# Shaping a nanobody against a YfcL family protein

Our target is a YfcL family protein from Gammaproteobacteria, or possibly one domain of it. The site we are looking at is mostly helical, with hydrophobic side chains lying among acidic ones.

Here is the target: MTLEQTEQIIDQFVANILANGSDDELFASGYLQGHLDLILKGSQQAQHSFEQFMQRMEQSLSDAYGKNELSQIDRKLVEHCWSELKVKIC

And here is the starting binder, a nanobody: QVQLVESGGGSVQAGGSLRLSCAASGSISSFLLMGWYRQAPGKQRELVAAINSNGRPHYADFVKGRFTISRDNAKNTVYLQMNSLKPEDTAVYYCKALVRSTSPDETYRSYWGQGTQVTVSS

Modelled complex:
Amino acid sequence: MTLEQTEQIIDQFVANILANGSDDELFASGYLQGHLDLILKGSQQAQHSFEQFMQRMEQSLSDAYGKNELSQIDRKLVEHCWSELKVKIC
Amino acid sequence: QVQLVESGGGSVQAGGSLRLSCAASGSISSFLLMGWYRQAPGKQRELVAAINSNGRPHYADFVKGRFTISRDNAKNTVYLQMNSLKPEDTAVYYCKALVRSTSPDETYRSYWGQGTQVTVSS
Repeated sequence: MTLEQTEQIIDQFVANILANGSDDELFASGYLQGHLDLILKGSQQAQHSFEQFMQRMEQSLSDAYGKNELSQIDRKLVEHCWSELKVKIC
Repeated sequence: QVQLVESGGGSVQAGGSLRLSCAASGSISSFLLMGWYRQAPGKQRELVAAINSNGRPHYADFVKGRFTISRDNAKNTVYLQMNSLKPEDTAVYYCKALVRSTSPDETYRSYWGQGTQVTVSS
């Protein structure tokens, strides 16, 4: 999977949620997109492999969870959304 | 607790322009998303454009560069500039906002405006 192909899949995933998603899905995908935008652009500039991009994404989310930015309910929503997206890009 | 006030709808000739506004008021801690959806008679409601808290826009394919969504964070207002209007754009346009709740046991809430009619004559 190239990072360019990954970006296209992410964009389609978010677009589908914008069109058809519940409020919980809109929240979770919006939060996830904030991390994806930063990490994906950094990995594209550094010419990282897909594996390096994925490791950086997991670290970015783990760091955010450790700061207690999200309630337990909101964290589960974000984790679920990330797991669904991973099925499409892995 | 959040109210969305829409304005700017109306009737125009094909090729014309309209600017829709949606002002949000009330107990607002943060916005995740603001956007526009439309529904024509006999059709399902569909996304037109949305803008997230970072200012990143998203447009439905049928927009084709004709519409521009923008946000004024100081006024809690989202705009939809609609150019090169076609009769097929005739619909009721609804503003939607996803707002973070101030309550610790709630996630986010969505709010809809009442809708504003856009009519494009050939």

Numbering runs sequentially along each chain, without an antibody scheme. Every structure here is computed rather than measured, as is every gain, loss or tie.

At the outset, the binder rests against the target's L18, L26 and F27 and forms salt bridges with its D11, D23 and D37. Each trial makes one substitution in the running best, and only a predicted improvement is carried forward.

## Trial 1: L32F

With L32F, predicted affinity stays about where it was. In CDR1, leucine touches the target's F27 and G30. Phenylalanine also reaches Y31, but the salt bridge from binder K96 to target D23 disappears, perhaps offsetting the gain.

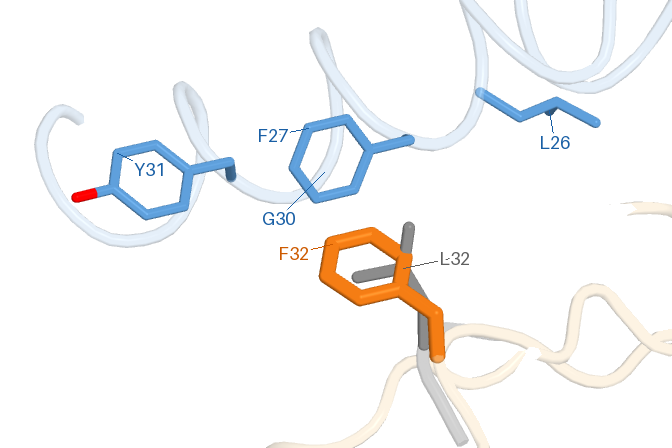
L32F beside target L26, F27, G30 and Y31, with the old side chain gray, the new one orange and target residues blue. These views use one predicted model apiece and draw its polar contacts as dashes; the text goes by what most predictions agree on, which may be fewer bonds.

## Trial 2: Y108W

When we introduce Y108W, modelled binding holds roughly steady. Either aromatic side chain at this CDR3 position lies against the target's F27, and the larger one finds no new partner.

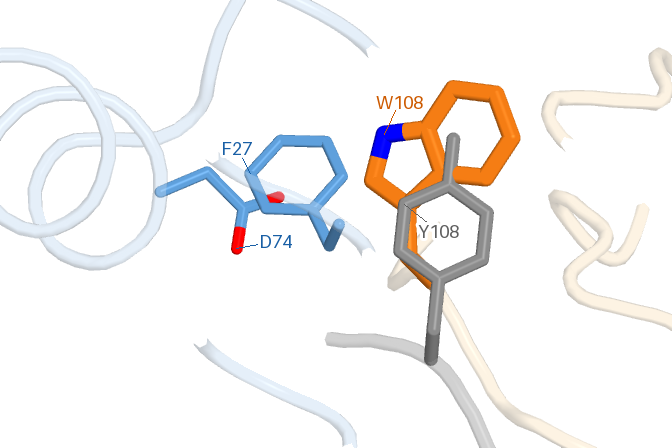
Y108W with target F27 and D74.

## Trial 3: L33Y

With L33Y, the binder is expected to bind less tightly. This CDR1 leucine touches target L18, and tyrosine adds L26, so the contacts alone don't explain the loss. Burying a polar hydroxyl among leucines may be costly.

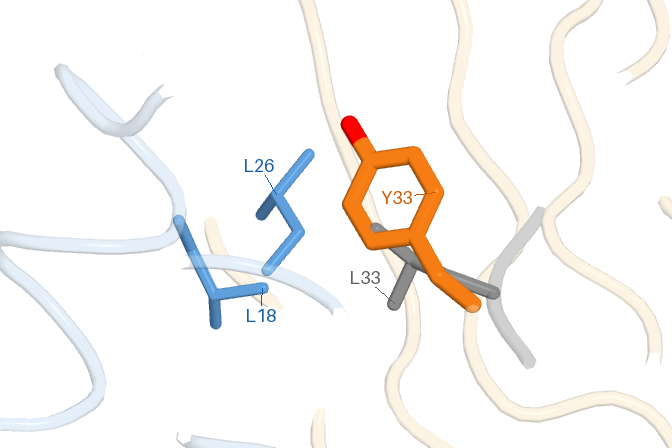
L33Y with target L18 and L26.

## Trial 4: R100K

For R100K, the computed change in binding is essentially none. The CDR3 arginine only grazes target E69, and lysine, also positive but shorter, makes no lasting contact. There seems little to lose.

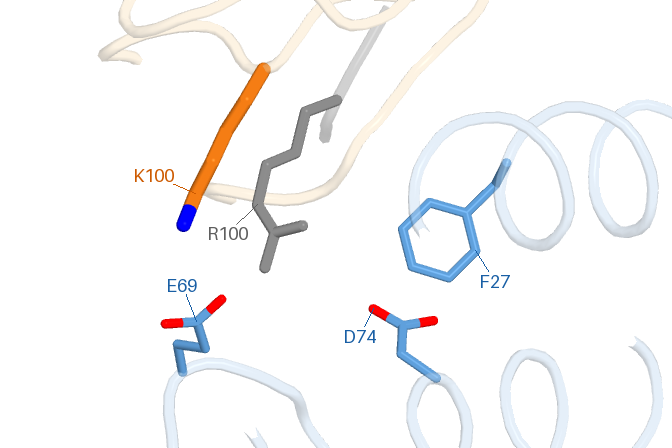
R100K with target F27, E69 and D74.

## Trial 5: L32E

The L32E variant is predicted to be neither clearly stronger nor weaker. Glutamate keeps target F27 but gives up G30, and the binder's N52, R56 and K96 lose polar links to target Q33, D11 and D23, respectively. Binder Y108 may compensate by hydrogen bonding to target D74 and touching L77.

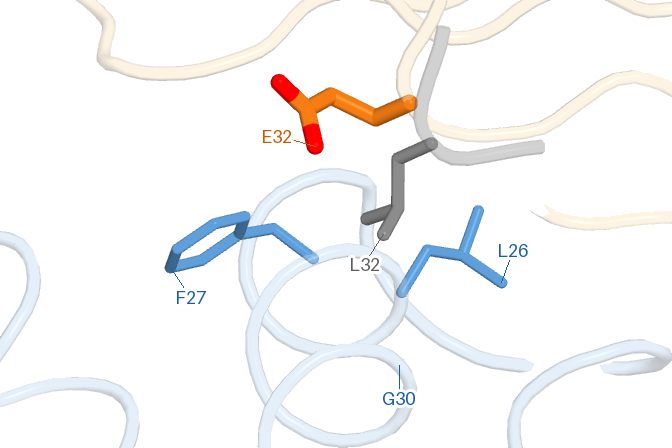
L32E with target L26, F27 and G30.

## Trial 6: L98R

Next comes L98R, and predicted binding worsens sharply. This CDR3 leucine nestles against the target's L26 and F27. With arginine, the binder cannot be placed reliably, so we have no new contacts to read. A charge probably suits that greasy surface poorly.

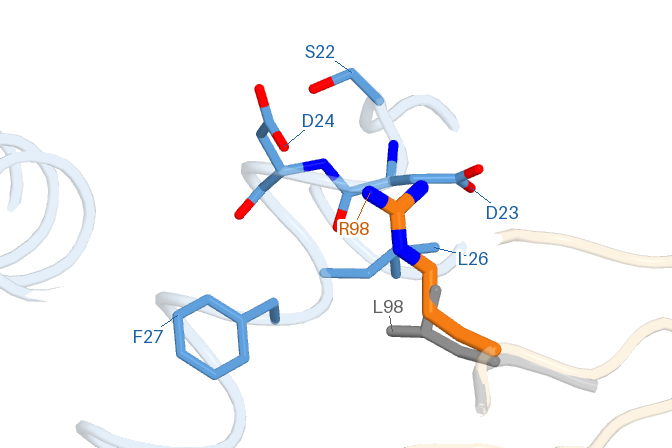
L98R laid onto the earlier design's pose, with target S22, D23, D24, L26 and F27.

## Trial 7: A50V

With A50V, computed affinity falls. In CDR2, alanine just brushes target L18, while valine presses against it. Closer contact doesn't account for a loss, though the branched side chain may crowd this spot.

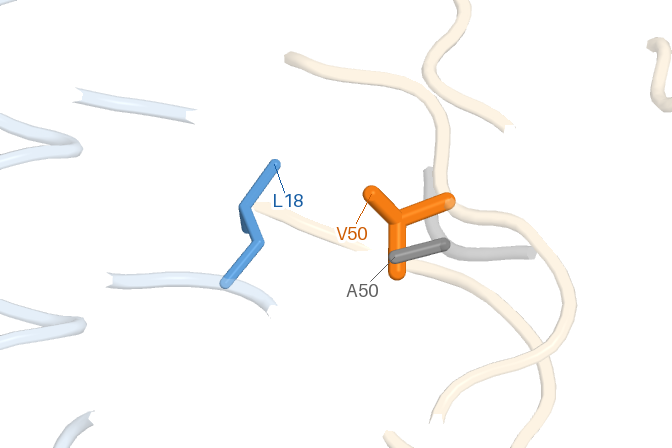
A50V with target L18.

## Trial 8: L32R

When L32R enters the running best, predicted binding declines. Arginine gives up leucine's contacts with target F27 and G30 and finds no stable replacement. Binder K96 also loses its bridge to target D23, with nothing gained in return.

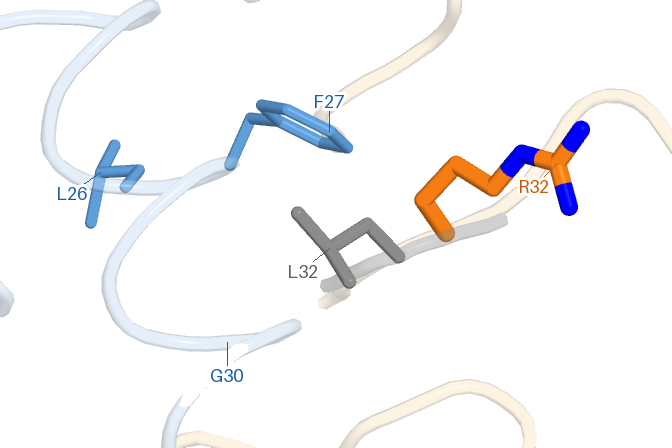
L32R with target L26, F27 and G30.

## Trial 9: K96A

With K96A, we expect a looser hold. This CDR3 lysine pairs with the target's negatively charged D23. Alanine, short and neutral, makes no steady contact, which plausibly explains the decline.

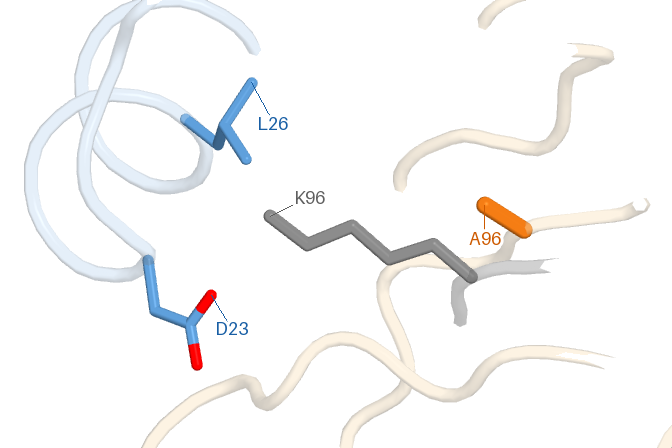
K96A with target D23 and L26.

## Trial 10: L32N

For L32N, the prediction is little change. Polar asparagine trades leucine's packing for glancing contacts with target L26, F27, G30 and Y31, and binder K96 loses its salt bridge. The contacts don't tell us why this is tolerated.

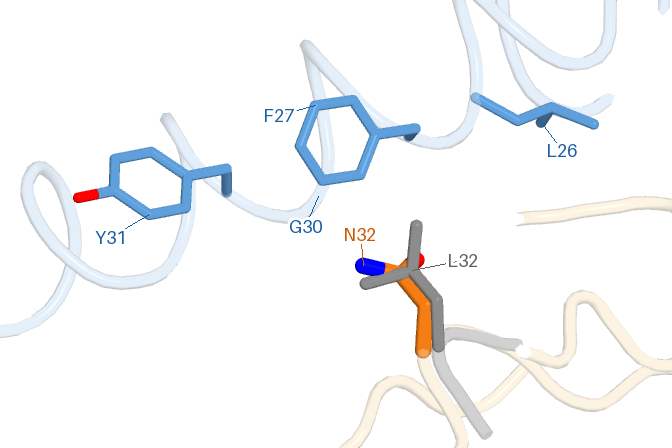
L32N with target L26, F27, G30 and Y31.

## Trial 11: K96S

Built from the running best, K96S is the weaker binder in the prediction. Serine loses the bridge to target D23 and finds no other partner. A small polar group apparently cannot stand in for lysine's reach and charge.

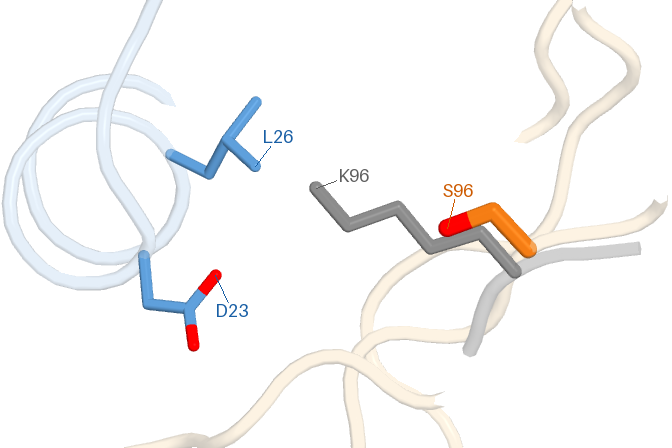
K96S with target D23 and L26.

## Trial 12: L32S

We turn to L32S, and modelled binding roughly holds. Where leucine sat against target F27 and G30, serine only skims L26 and F27. The binder shifts and its K96 bridge opens, so the tie is hard to explain from contacts.

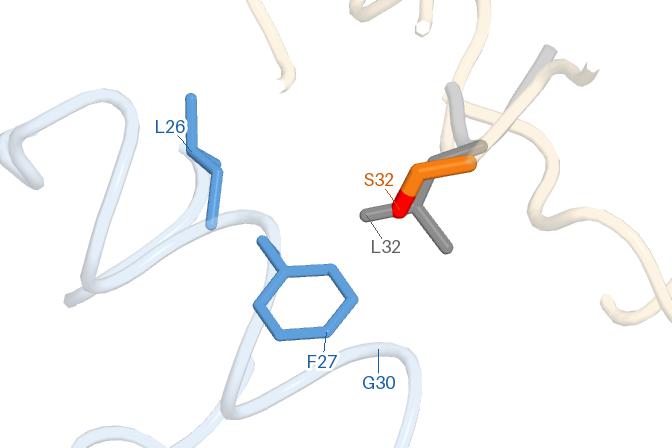
L32S with target L26, F27 and G30.

## Trial 13: N52M

With N52M, predicted affinity remains about level. This CDR2 position swaps a hydrogen bond to target Q33 for hydrophobic contact with L18. The binder's L32 and L98 leave target F27 and its K96 bridge breaks, while its Y108 gains a hydrogen bond to target D74. These changes may balance.

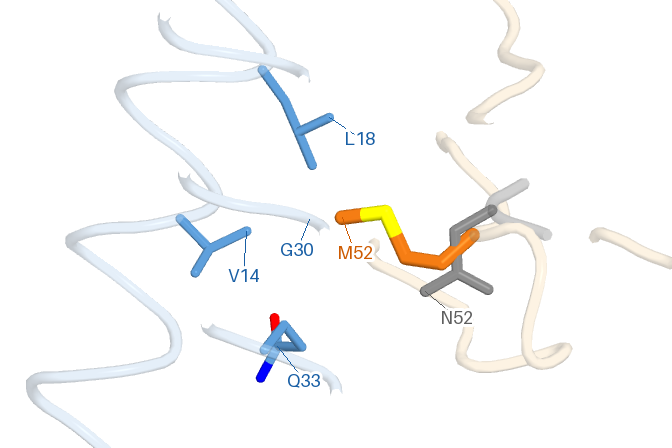
N52M with target V14, L18, G30 and Q33.

## Trial 14: K96Y

When we introduce K96Y, computed binding holds about steady. The bridge to target D23 goes, but tyrosine, unlike alanine or serine, reaches target L26. Packing can apparently replace charge pairing here. Our running best is still the starting design.

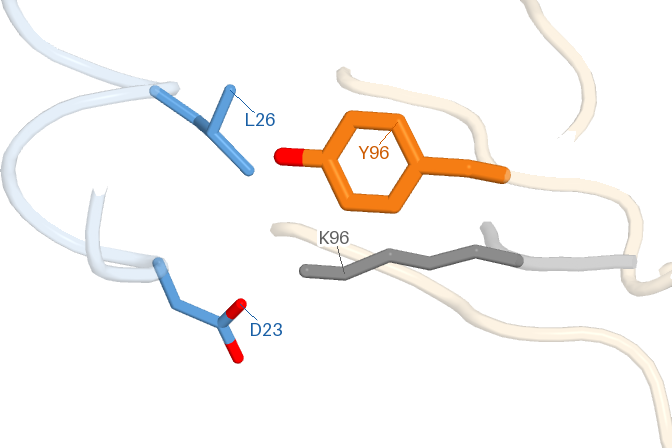
K96Y with target D23 and L26.

## Trial 15: L98M

With L98M, the binder is expected to bind more tightly. Methionine keeps leucine's contacts with target L26 and F27 and extends to D23. It probably offers flexible reach without the charge that arginine brought. We carry L98M forward.

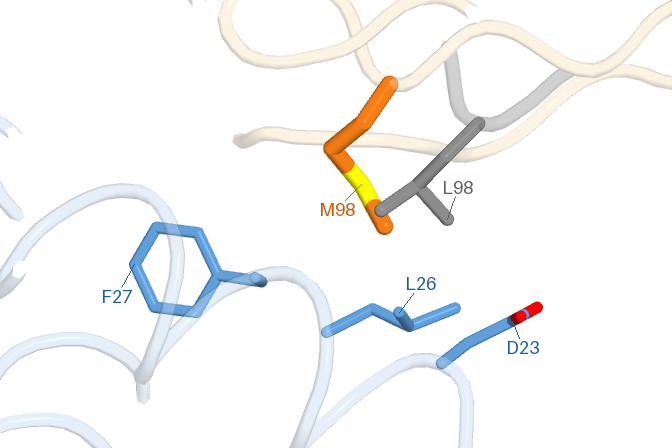
L98M with target D23, L26 and F27.

## Trial 16: L32F

For L32F, now alongside M98, the predicted change is a decrease in binding. In this background, leucine already touches target F27, G30 and Y31. Phenylalanine drops G30, although binder T107 gains a hydrogen bond to target D74. A substitution that was neutral earlier may hurt because it has no new surface to reach.

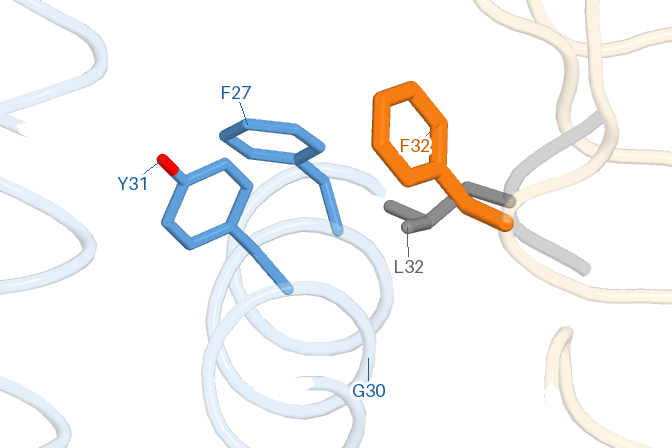
L32F with target F27, G30 and Y31.

## Trial 17: L33F

The L33F variant is predicted to be the stronger binder. Phenylalanine keeps target L18 and adds L26, while binder H58 trades target A15 for contact with D11 and a hydrogen bond to Q33. Tyrosine reached the same leucines, which points to its hydroxyl as the problem, though that trial lacked M98. We keep L33F.

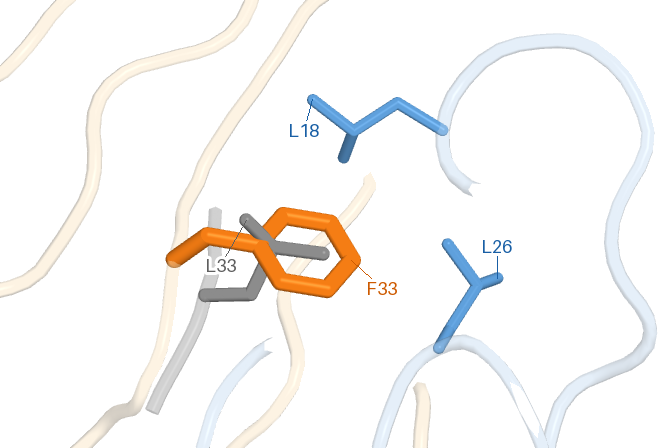
L33F with target L18 and L26.

## Trial 18: N54T

Now consider N54T: modelled binding improves. Both residues at this CDR2 position touch and hydrogen bond to target D37, so local contacts don't explain the gain. A new hydrogen bond from binder T107 to target D74 may contribute. N54T joins the running best.

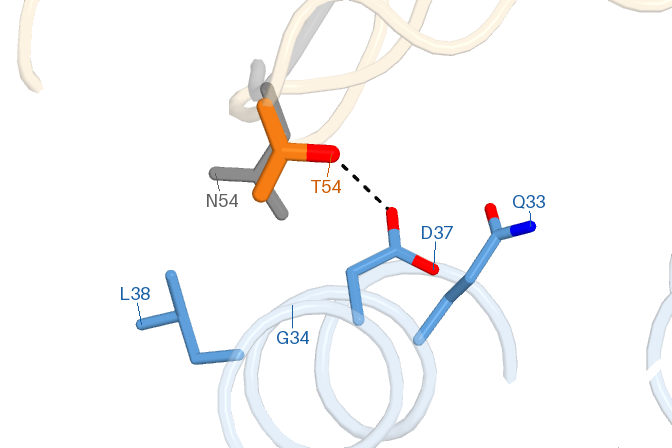
N54T with target Q33, G34, D37 and L38.

## Trial 19: F33L

With F33L, predicted affinity falls. Restoring leucine keeps target L18 but loses L26, and a new hydrogen bond from binder R100 to the backbone of target E69 apparently cannot make up for it. Phenylalanine stays.

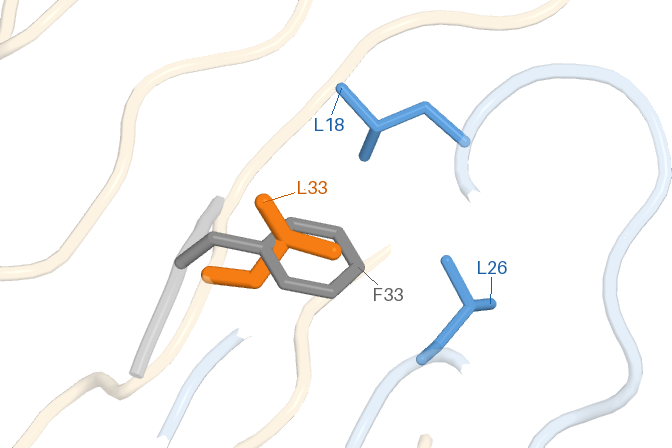
F33L with target L18 and L26.

## The overall best: L33F/N54T/L98M

The best design carries L33F/N54T/L98M and is predicted to bind far better than the start, with a confidently modelled interface.

Here is its sequence: QVQLVESGGGSVQAGGSLRLSCAASGSISSFLFMGWYRQAPGKQRELVAAINSTGRPHYADFVKGRFTISRDNAKNTVYLQMNSLKPEDTAVYYCKAMVRSTSPDETYRSYWGQGTQVTVSS

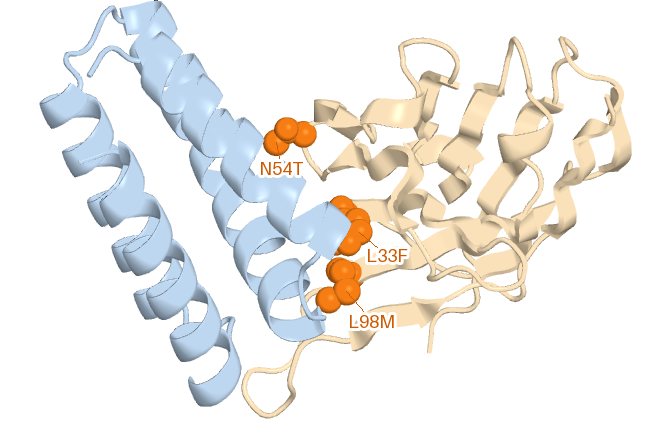
The whole final complex, target pale blue and binder pale orange, with the side chains of L33F/N54T/L98M as orange spheres.

So what does this target want? The predictions favor hydrophobic side chains with enough reach to cover its L18, L26 and F27: phenylalanine at binder position 33 and methionine at 98. The binder's L32 and Y108 also cover target F27, while its framework L47 rests on target L18 and A19, and its Y37 hydrogen bonds to the backbone of target L18.

Around that patch, they favor partners for the target's acids. Binder R56 pairs with target E7, D11 and D37, and binder N52 and T54 hydrogen bond to that same D37. Binder position 96 seems to need a side chain long enough to engage the target, either lysine for D23 or tyrosine for L26.

In the binder, the predictions argue most strongly against arginine at 98, and also against tyrosine at 33, valine at 50, and alanine or serine at 96. Position 32 tolerates several residues in the starting design, but arginine is disfavored, as is phenylalanine once M98 is present, so leucine remains the favored choice.